Interviewer: What is the target, and where is its site?

Designer: It is pyrroloquinoline quinone biosynthesis protein D from Nocardia. The site spans strands, helices and connecting loops. All structures and outcomes here are computed predictions, not assay results.

Interviewer: The target sequence is: MTVSEASVPRLRAGVRLARDAARGDLALLPEGVVVLNDTAAAVLALCDGSSSVGRIVERLAAEYDGVRMTDVSELLERLARRRVVALDG

The starting 64-residue minibinder is: NEEKKEFNFPDDDIQVISPEEFFENAKKEAAKRNPEKIKKIEELYREYKKGGPDTLFVLYALFQ

Modelled complex:
């Protein structure tokens, strides 16, 4: 699977995002619970099915230093392998 | 620029906690704080095993 800047990610069906005081940011899946770090959670929050990866990178760069297209793409490939996101495009 | 956070990607694979592990943790917490919830937690886990991810979300919400 290859993610490009034109890819449009969205959360897969049955996936919900949650925040837990003890564990931090989570993605709740039919298969289990995914523990996210702050930056992975920030990426998933922008996976609305309407924003390309390129747009997501631009939006993240407004709040974070060191945002690279390749890093966001690699994270999204990992999340797709875990059935957290789907990629259109 | 000086107010921006640094973007840190995880070096390792994203960690997945199994529903069984999540359920067992919920029971351990209930035993400490709210023992009366243990039967409901067990009931929800049985319902989850019968058919659905929505029950996992309900179990998560109950444990909060």
């Amino acid at each position: 699977m290859t993610v490009s800047e034109a890819s449009v990610p969205r959360l897969r069906a049955g996936v919900r995002l949650a925040r837990d005081a003890a564990r931090g940011d989570l993605a709740l899946l039919p298969e289990g619970v995914v523990v996210l770090n702050d930056t992975a959670a920030a990426v998933l929050a922008l996976c609305d099915g309407s924003s390309s990866v390129g747009r997501i990178v631009e939006r993240l760069a407004a709040e974070y230093d060191g945002v690279r297209m390749t890093d966001v793409s690699e994270l999204l490939e990992r999340l797709a392998r875990r059935r957290v996101v789907a990629l259109d495009g | 620029n000086e107010e921006k956070k640094e973007f840190n990607f995880p070096d390792d694979d994203i960690q997945v906690i199994s529903p069984e592990e999540f359920f067992e943790n919920a029971k351990k917490e209930a035993a400490k704080r709210n023992p009366e919830k243990i039967k409901k937690i067990e009931e929800l886990y049985r319902e989850y095993k019968k058919g659905g991810p929505d029950t996992l979300f309900v179990l998560y919400a109950l444990f909060q």

What does the binder mutant p.Pro10Ala/p.Val16Ser/p.Phe57Tyr do?

Designer: It makes no appreciable predicted difference, so the start remains the running best. Neither design can be placed reliably on the target, leaving no contacts to interpret.

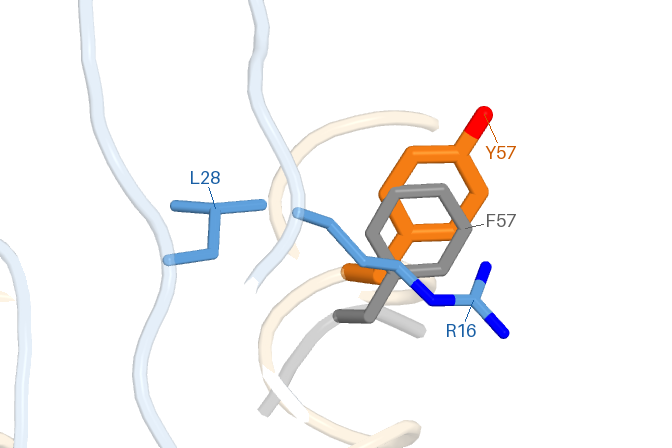
Binder p.Phe57Tyr with target Arg16 and Leu28; close-ups show the old side chain gray, the new one orange and target residues blue. The close-ups each come from a single predicted structure, whose polar contacts are dashed; the text follows the consensus of the predictions, so the two can differ.

Interviewer: And p.Phe9Leu/p.Asp12Gly/p.Ile17Thr?

Designer: These loop mutations are computed to be neutral and are dropped. The binder's placement stays uncertain.

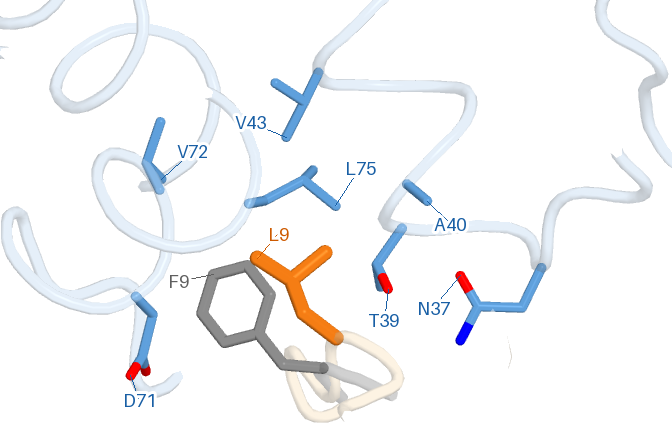
Binder p.Phe9Leu with target Thr39, Val43, Val72 and Leu75.

Interviewer: What about p.Ile14Phe?

Designer: That is a predicted gain and becomes the running best. The binder now has a defined placement, with loop residue Phe14 against target Val34, Leu36, Ala40, Leu75 and Leu79. An aromatic ring probably fills this hydrophobic patch better than isoleucine.

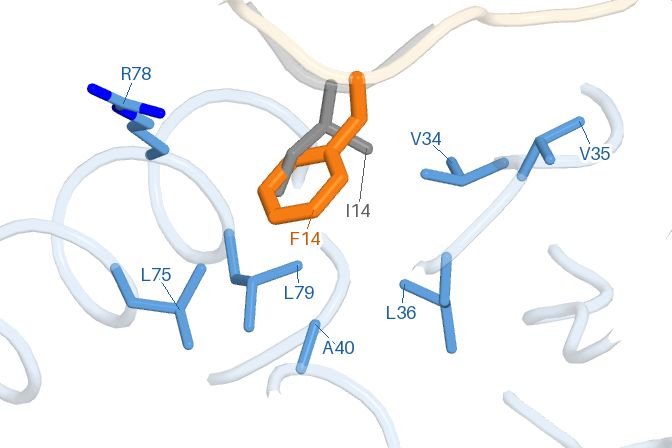
Binder p.Ile14Phe with target Val34, Leu36, Leu75 and Leu79.

Interviewer: How does p.Lys5Asn/p.Phe7Thr/p.Ser18Asn fare?

Designer: It is expected to hurt and is discarded. Placement becomes unreliable. In the running best, loop residue Phe7 nestles against target Thr39, Val43, Tyr64, Val67 and Val72, a surface threonine may be too small to cover. Binder Lys5 also makes contacts, unlike Ser18, so the cause isn't isolated.

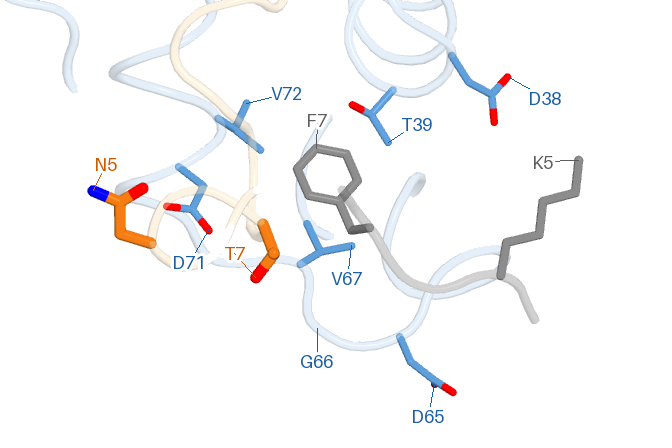
Binder p.Lys5Asn/p.Phe7Thr, overlaid on the earlier pose, with target Thr39, Asp65 and Val67.

Interviewer: What does p.Lys5His do?

Designer: The prediction hardly moves, so lysine stays. Histidine keeps the packing against target Tyr64 and the backbone hydrogen bond to Asp65, though not the one to Glu63. Elsewhere, binder Asn8 loses its bond to target Asn37, and binder Asp11 replaces Asp12 in bonding to target Arg78.

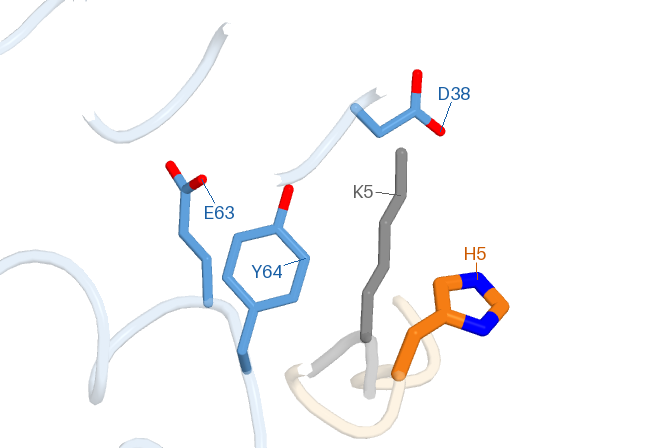
Binder p.Lys5His with target Asp38, Glu63 and Tyr64.

Interviewer: And p.Asp11Phe?

Designer: It is computed to be neutral and isn't adopted. Either side chain at this loop position only grazes target Arg78, which may explain why removing the charge matters little.

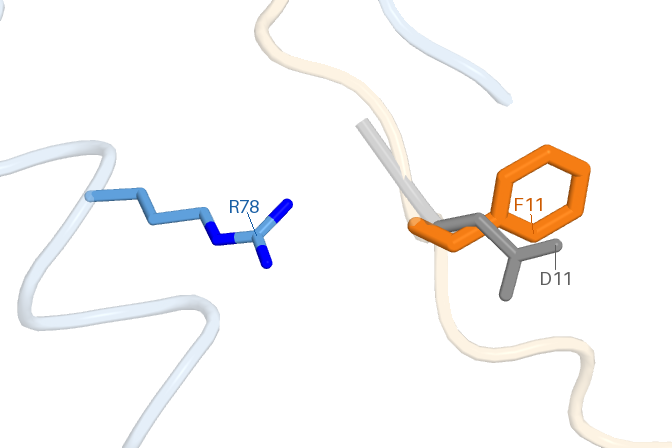
Binder p.Asp11Phe with target Arg78.

Interviewer: What about p.Asp11Asn/p.Gln15Asn/p.Ile17Val?

Designer: The modelled interface deteriorates, and the mutant, lacking a dependable placement, is dropped. Binder loop residues Gln15 and Ile17 normally pair their backbones with target strand residues Val35 and Val33, respectively, and both lean on Val35. Shorter side chains might support that pairing less well.

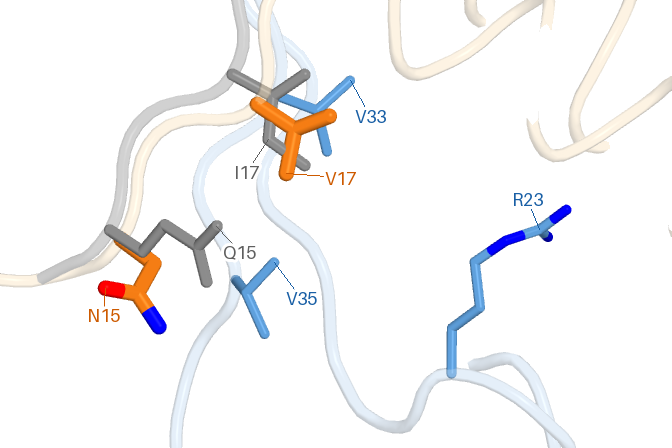
Binder p.Gln15Asn/p.Ile17Val with target Arg23, Val33 and Val35.

Interviewer: How does p.Lys5Ala compare?

Designer: Essentially no change is predicted, and lysine remains. Even alanine touches target Tyr64 and bonds to the Asp65 backbone, suggesting this position works mainly through its main chain.

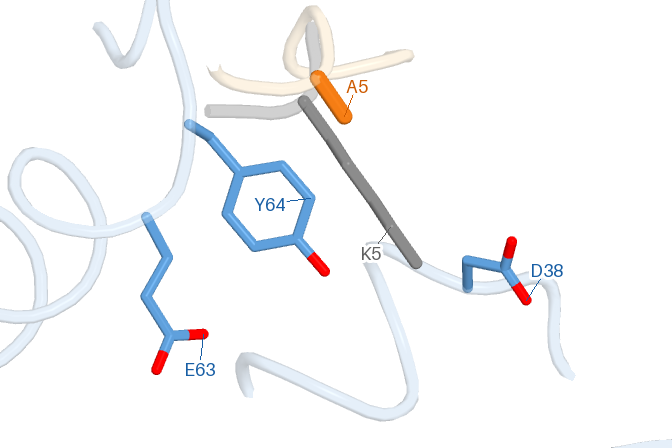
Binder p.Lys5Ala with target Asp38, Glu63 and Tyr64.

Interviewer: And p.Lys4Tyr/p.Glu6Asp/p.Gln64Val?

Designer: That is computed to be unfavorable and is set aside. Binder Lys4 ordinarily lies along target residues 62 to 65 and bonds to the Ala61 backbone, while the binder's terminal Gln64 bonds to target Asp20. Valine's side chain cannot make that bond, but the mutant's uncertain placement leaves the cause open.

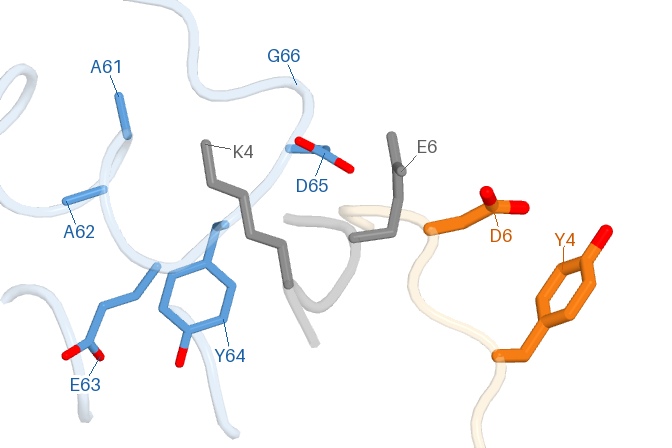
Binder p.Lys4Tyr/p.Glu6Asp, overlaid on the earlier pose, with target Ala61, Tyr64 and Asp65.

Interviewer: What does p.Glu29Arg do?

Designer: The modelled interface is about as good as before, so glutamate stays. In the binder's first helix, it has no steady target contact. Arginine forms a salt bridge with target Asp20 but approaches target Arg23, so attraction and repulsion may cancel.

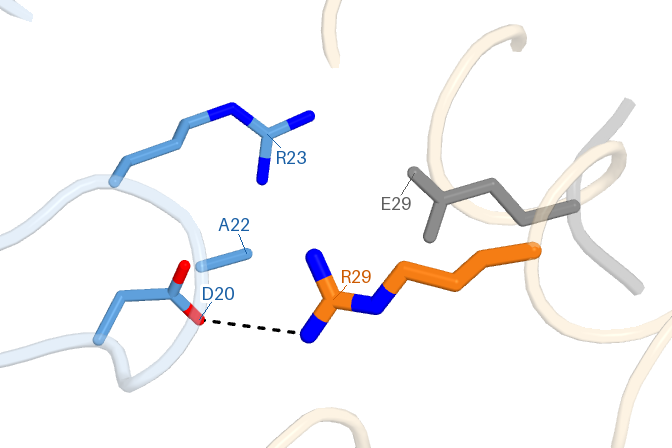
Binder p.Glu29Arg with target Asp20, Ala22 and Arg23.

Interviewer: How about p.Asp13Tyr/p.Ile17Asn/p.Pro53Met?

Designer: A large predicted loss rules it out, and no reliable placement emerges. All three loop positions have roles in the running best: Asp13 forms a salt bridge with target Arg82, Ile17 covers target Val35, and Pro53 rests on target Pro30. Lost charge pairing and disturbed hydrophobic packing could both contribute.

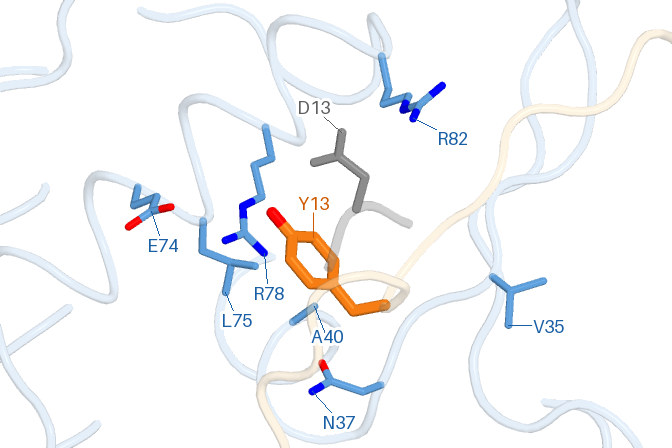
Binder p.Asp13Tyr, overlaid on the earlier pose, with target Arg78 and Arg82.

Interviewer: And p.Phe14Trp?

Designer: It is expected neither to help nor to hurt, so phenylalanine stays. Tryptophan retains the hydrophobic contacts, reaches target Arg78 and Arg82, and hydrogen-bonds to target Asn37, which loses its bond to binder Asn8. The patch seems to accept either ring.

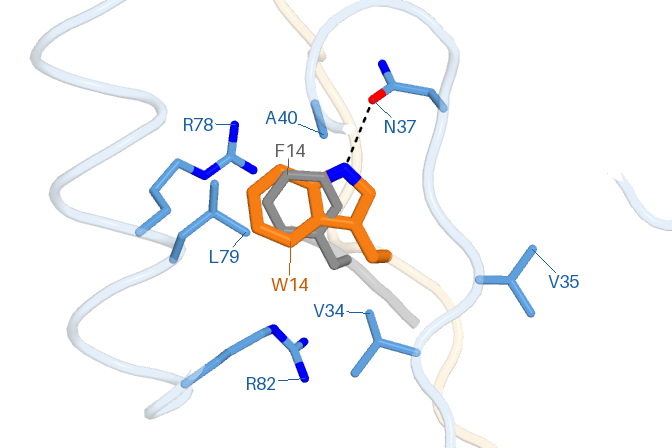
Binder p.Phe14Trp with target Val34, Asn37, Leu79 and Arg82.

Interviewer: What about p.Asp11Phe/p.Gly52Asp/p.Tyr60Trp?

Designer: The modelled interface improves greatly, and all three enter the running best. In the binder's third helix, Trp60 keeps tyrosine's packing against target Ala18, Asp20 and Leu28 and its bond to the Arg19 backbone. It trades packing on target Leu26 for Arg19 and loses the Asp20 backbone bond. Binder Phe22 now meets target Leu28, and the binder's Phe11 backbone bonds to target Arg78. Binder position 52 still has no steady contact. The broader ring may suit these strands, and p.Asp11Phe alone is neutral, but no single mutation can take the credit.

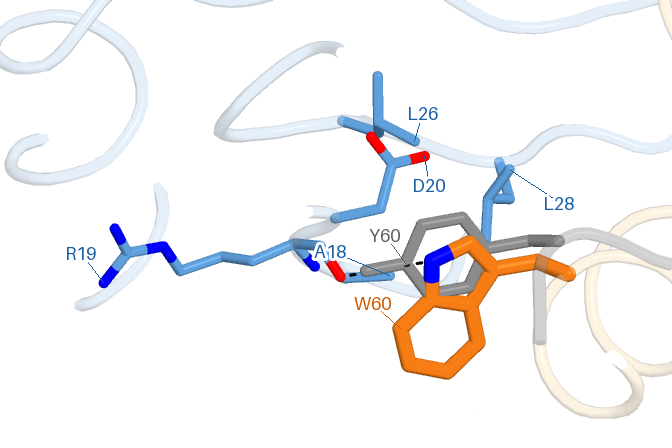
Binder p.Tyr60Trp with target Ala18, Arg19, Asp20 and Leu28.

Interviewer: How does p.Glu2Asn/p.Asn25Gln/p.Tyr48Phe fare?

Designer: It is computed to be favorable and becomes the running best. In the binder's first helix, Gln25 hydrogen-bonds to target Arg23, which asparagine only brushes. The extra reach may help, though it isn't isolated. Binder position 2 still lacks steady contact, and position 48 still skims target Pro30.

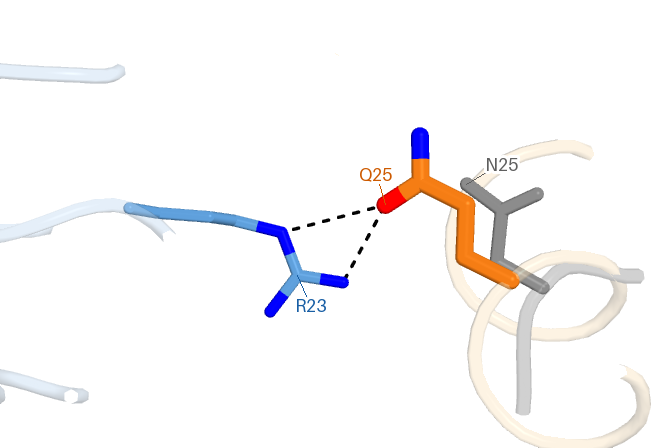
Binder p.Asn25Gln with target Arg23.

Interviewer: And p.Asp13Gly/p.Leu56Val/p.Phe57Tyr?

Designer: This is a predicted loss and isn't kept. Glycine removes the salt bridge to target Arg82. In the binder's third helix, Val56 gains contact with target Leu28, but binder Tyr57 and Phe22 lose it. Either the missing charge or the shifted packing could be responsible.

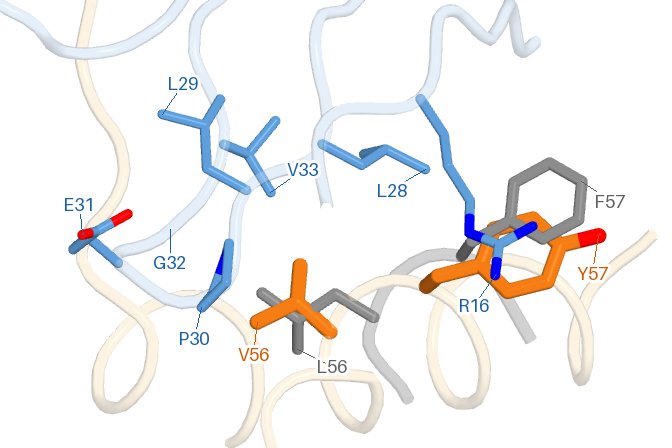
Binder p.Leu56Val/p.Phe57Tyr with target Arg16, Leu28 and Gly32.

Interviewer: What does p.Lys4Gln/p.Glu6Lys/p.Phe57Lys do?

Designer: It is expected to hurt badly and is discarded. Binder Gln4 keeps much of lysine's contact, and Lys6 removes a like-charge pairing with target Asp65, so suspicion falls on position 57. Phenylalanine there covers target Arg16 and Leu28, whereas lysine scarcely reaches Arg16 and shares its charge. Binder Phe14, Phe22 and Leu56 also lose some packing.

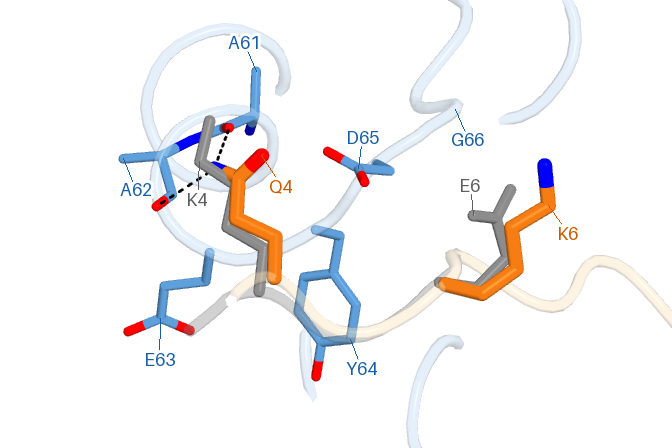
Binder p.Lys4Gln/p.Glu6Lys with target Ala61, Tyr64 and Asp65.

Interviewer: Which design is best overall?

Designer: The one carrying p.Glu2Asn/p.Asp11Phe/p.Ile14Phe/p.Asn25Gln/p.Tyr48Phe/p.Gly52Asp/p.Tyr60Trp, a large predicted gain over the start with a confidently modelled interface. Its sequence is: NNEKKEFNFPFDDFQVISPEEFFEQAKKEAAKRNPEKIKKIEELYREFKKGDPDTLFVLWALFQ

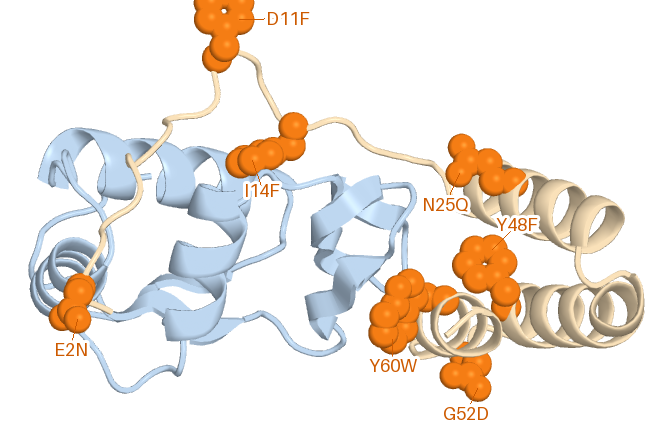
The final complex, target pale blue and binder pale orange, with side chains that differ from the start as orange spheres.

Interviewer: What does this target want from a binder?

Designer: The predictions most clearly favor an aromatic residue at binder position 14, against the hydrophobic patch around target Leu36 and Leu75. Combined mutants suggest keeping the surrounding binder loop's aromatic Phe7, acidic Asp13 and hydrophobic Ile17, along with backbone pairing at positions 5, 7, 15 and 17. In the binder's helices, they point to large rings at 57 and 60 over target Leu28, and a polar side chain at 25 long enough to reach target Arg23.

The predictions discourage combinations that shrink those packing residues, make them polar, or remove the acid facing target Arg82. Extra contacts alone, such as a salt bridge beside a like charge, need not bring a predicted gain.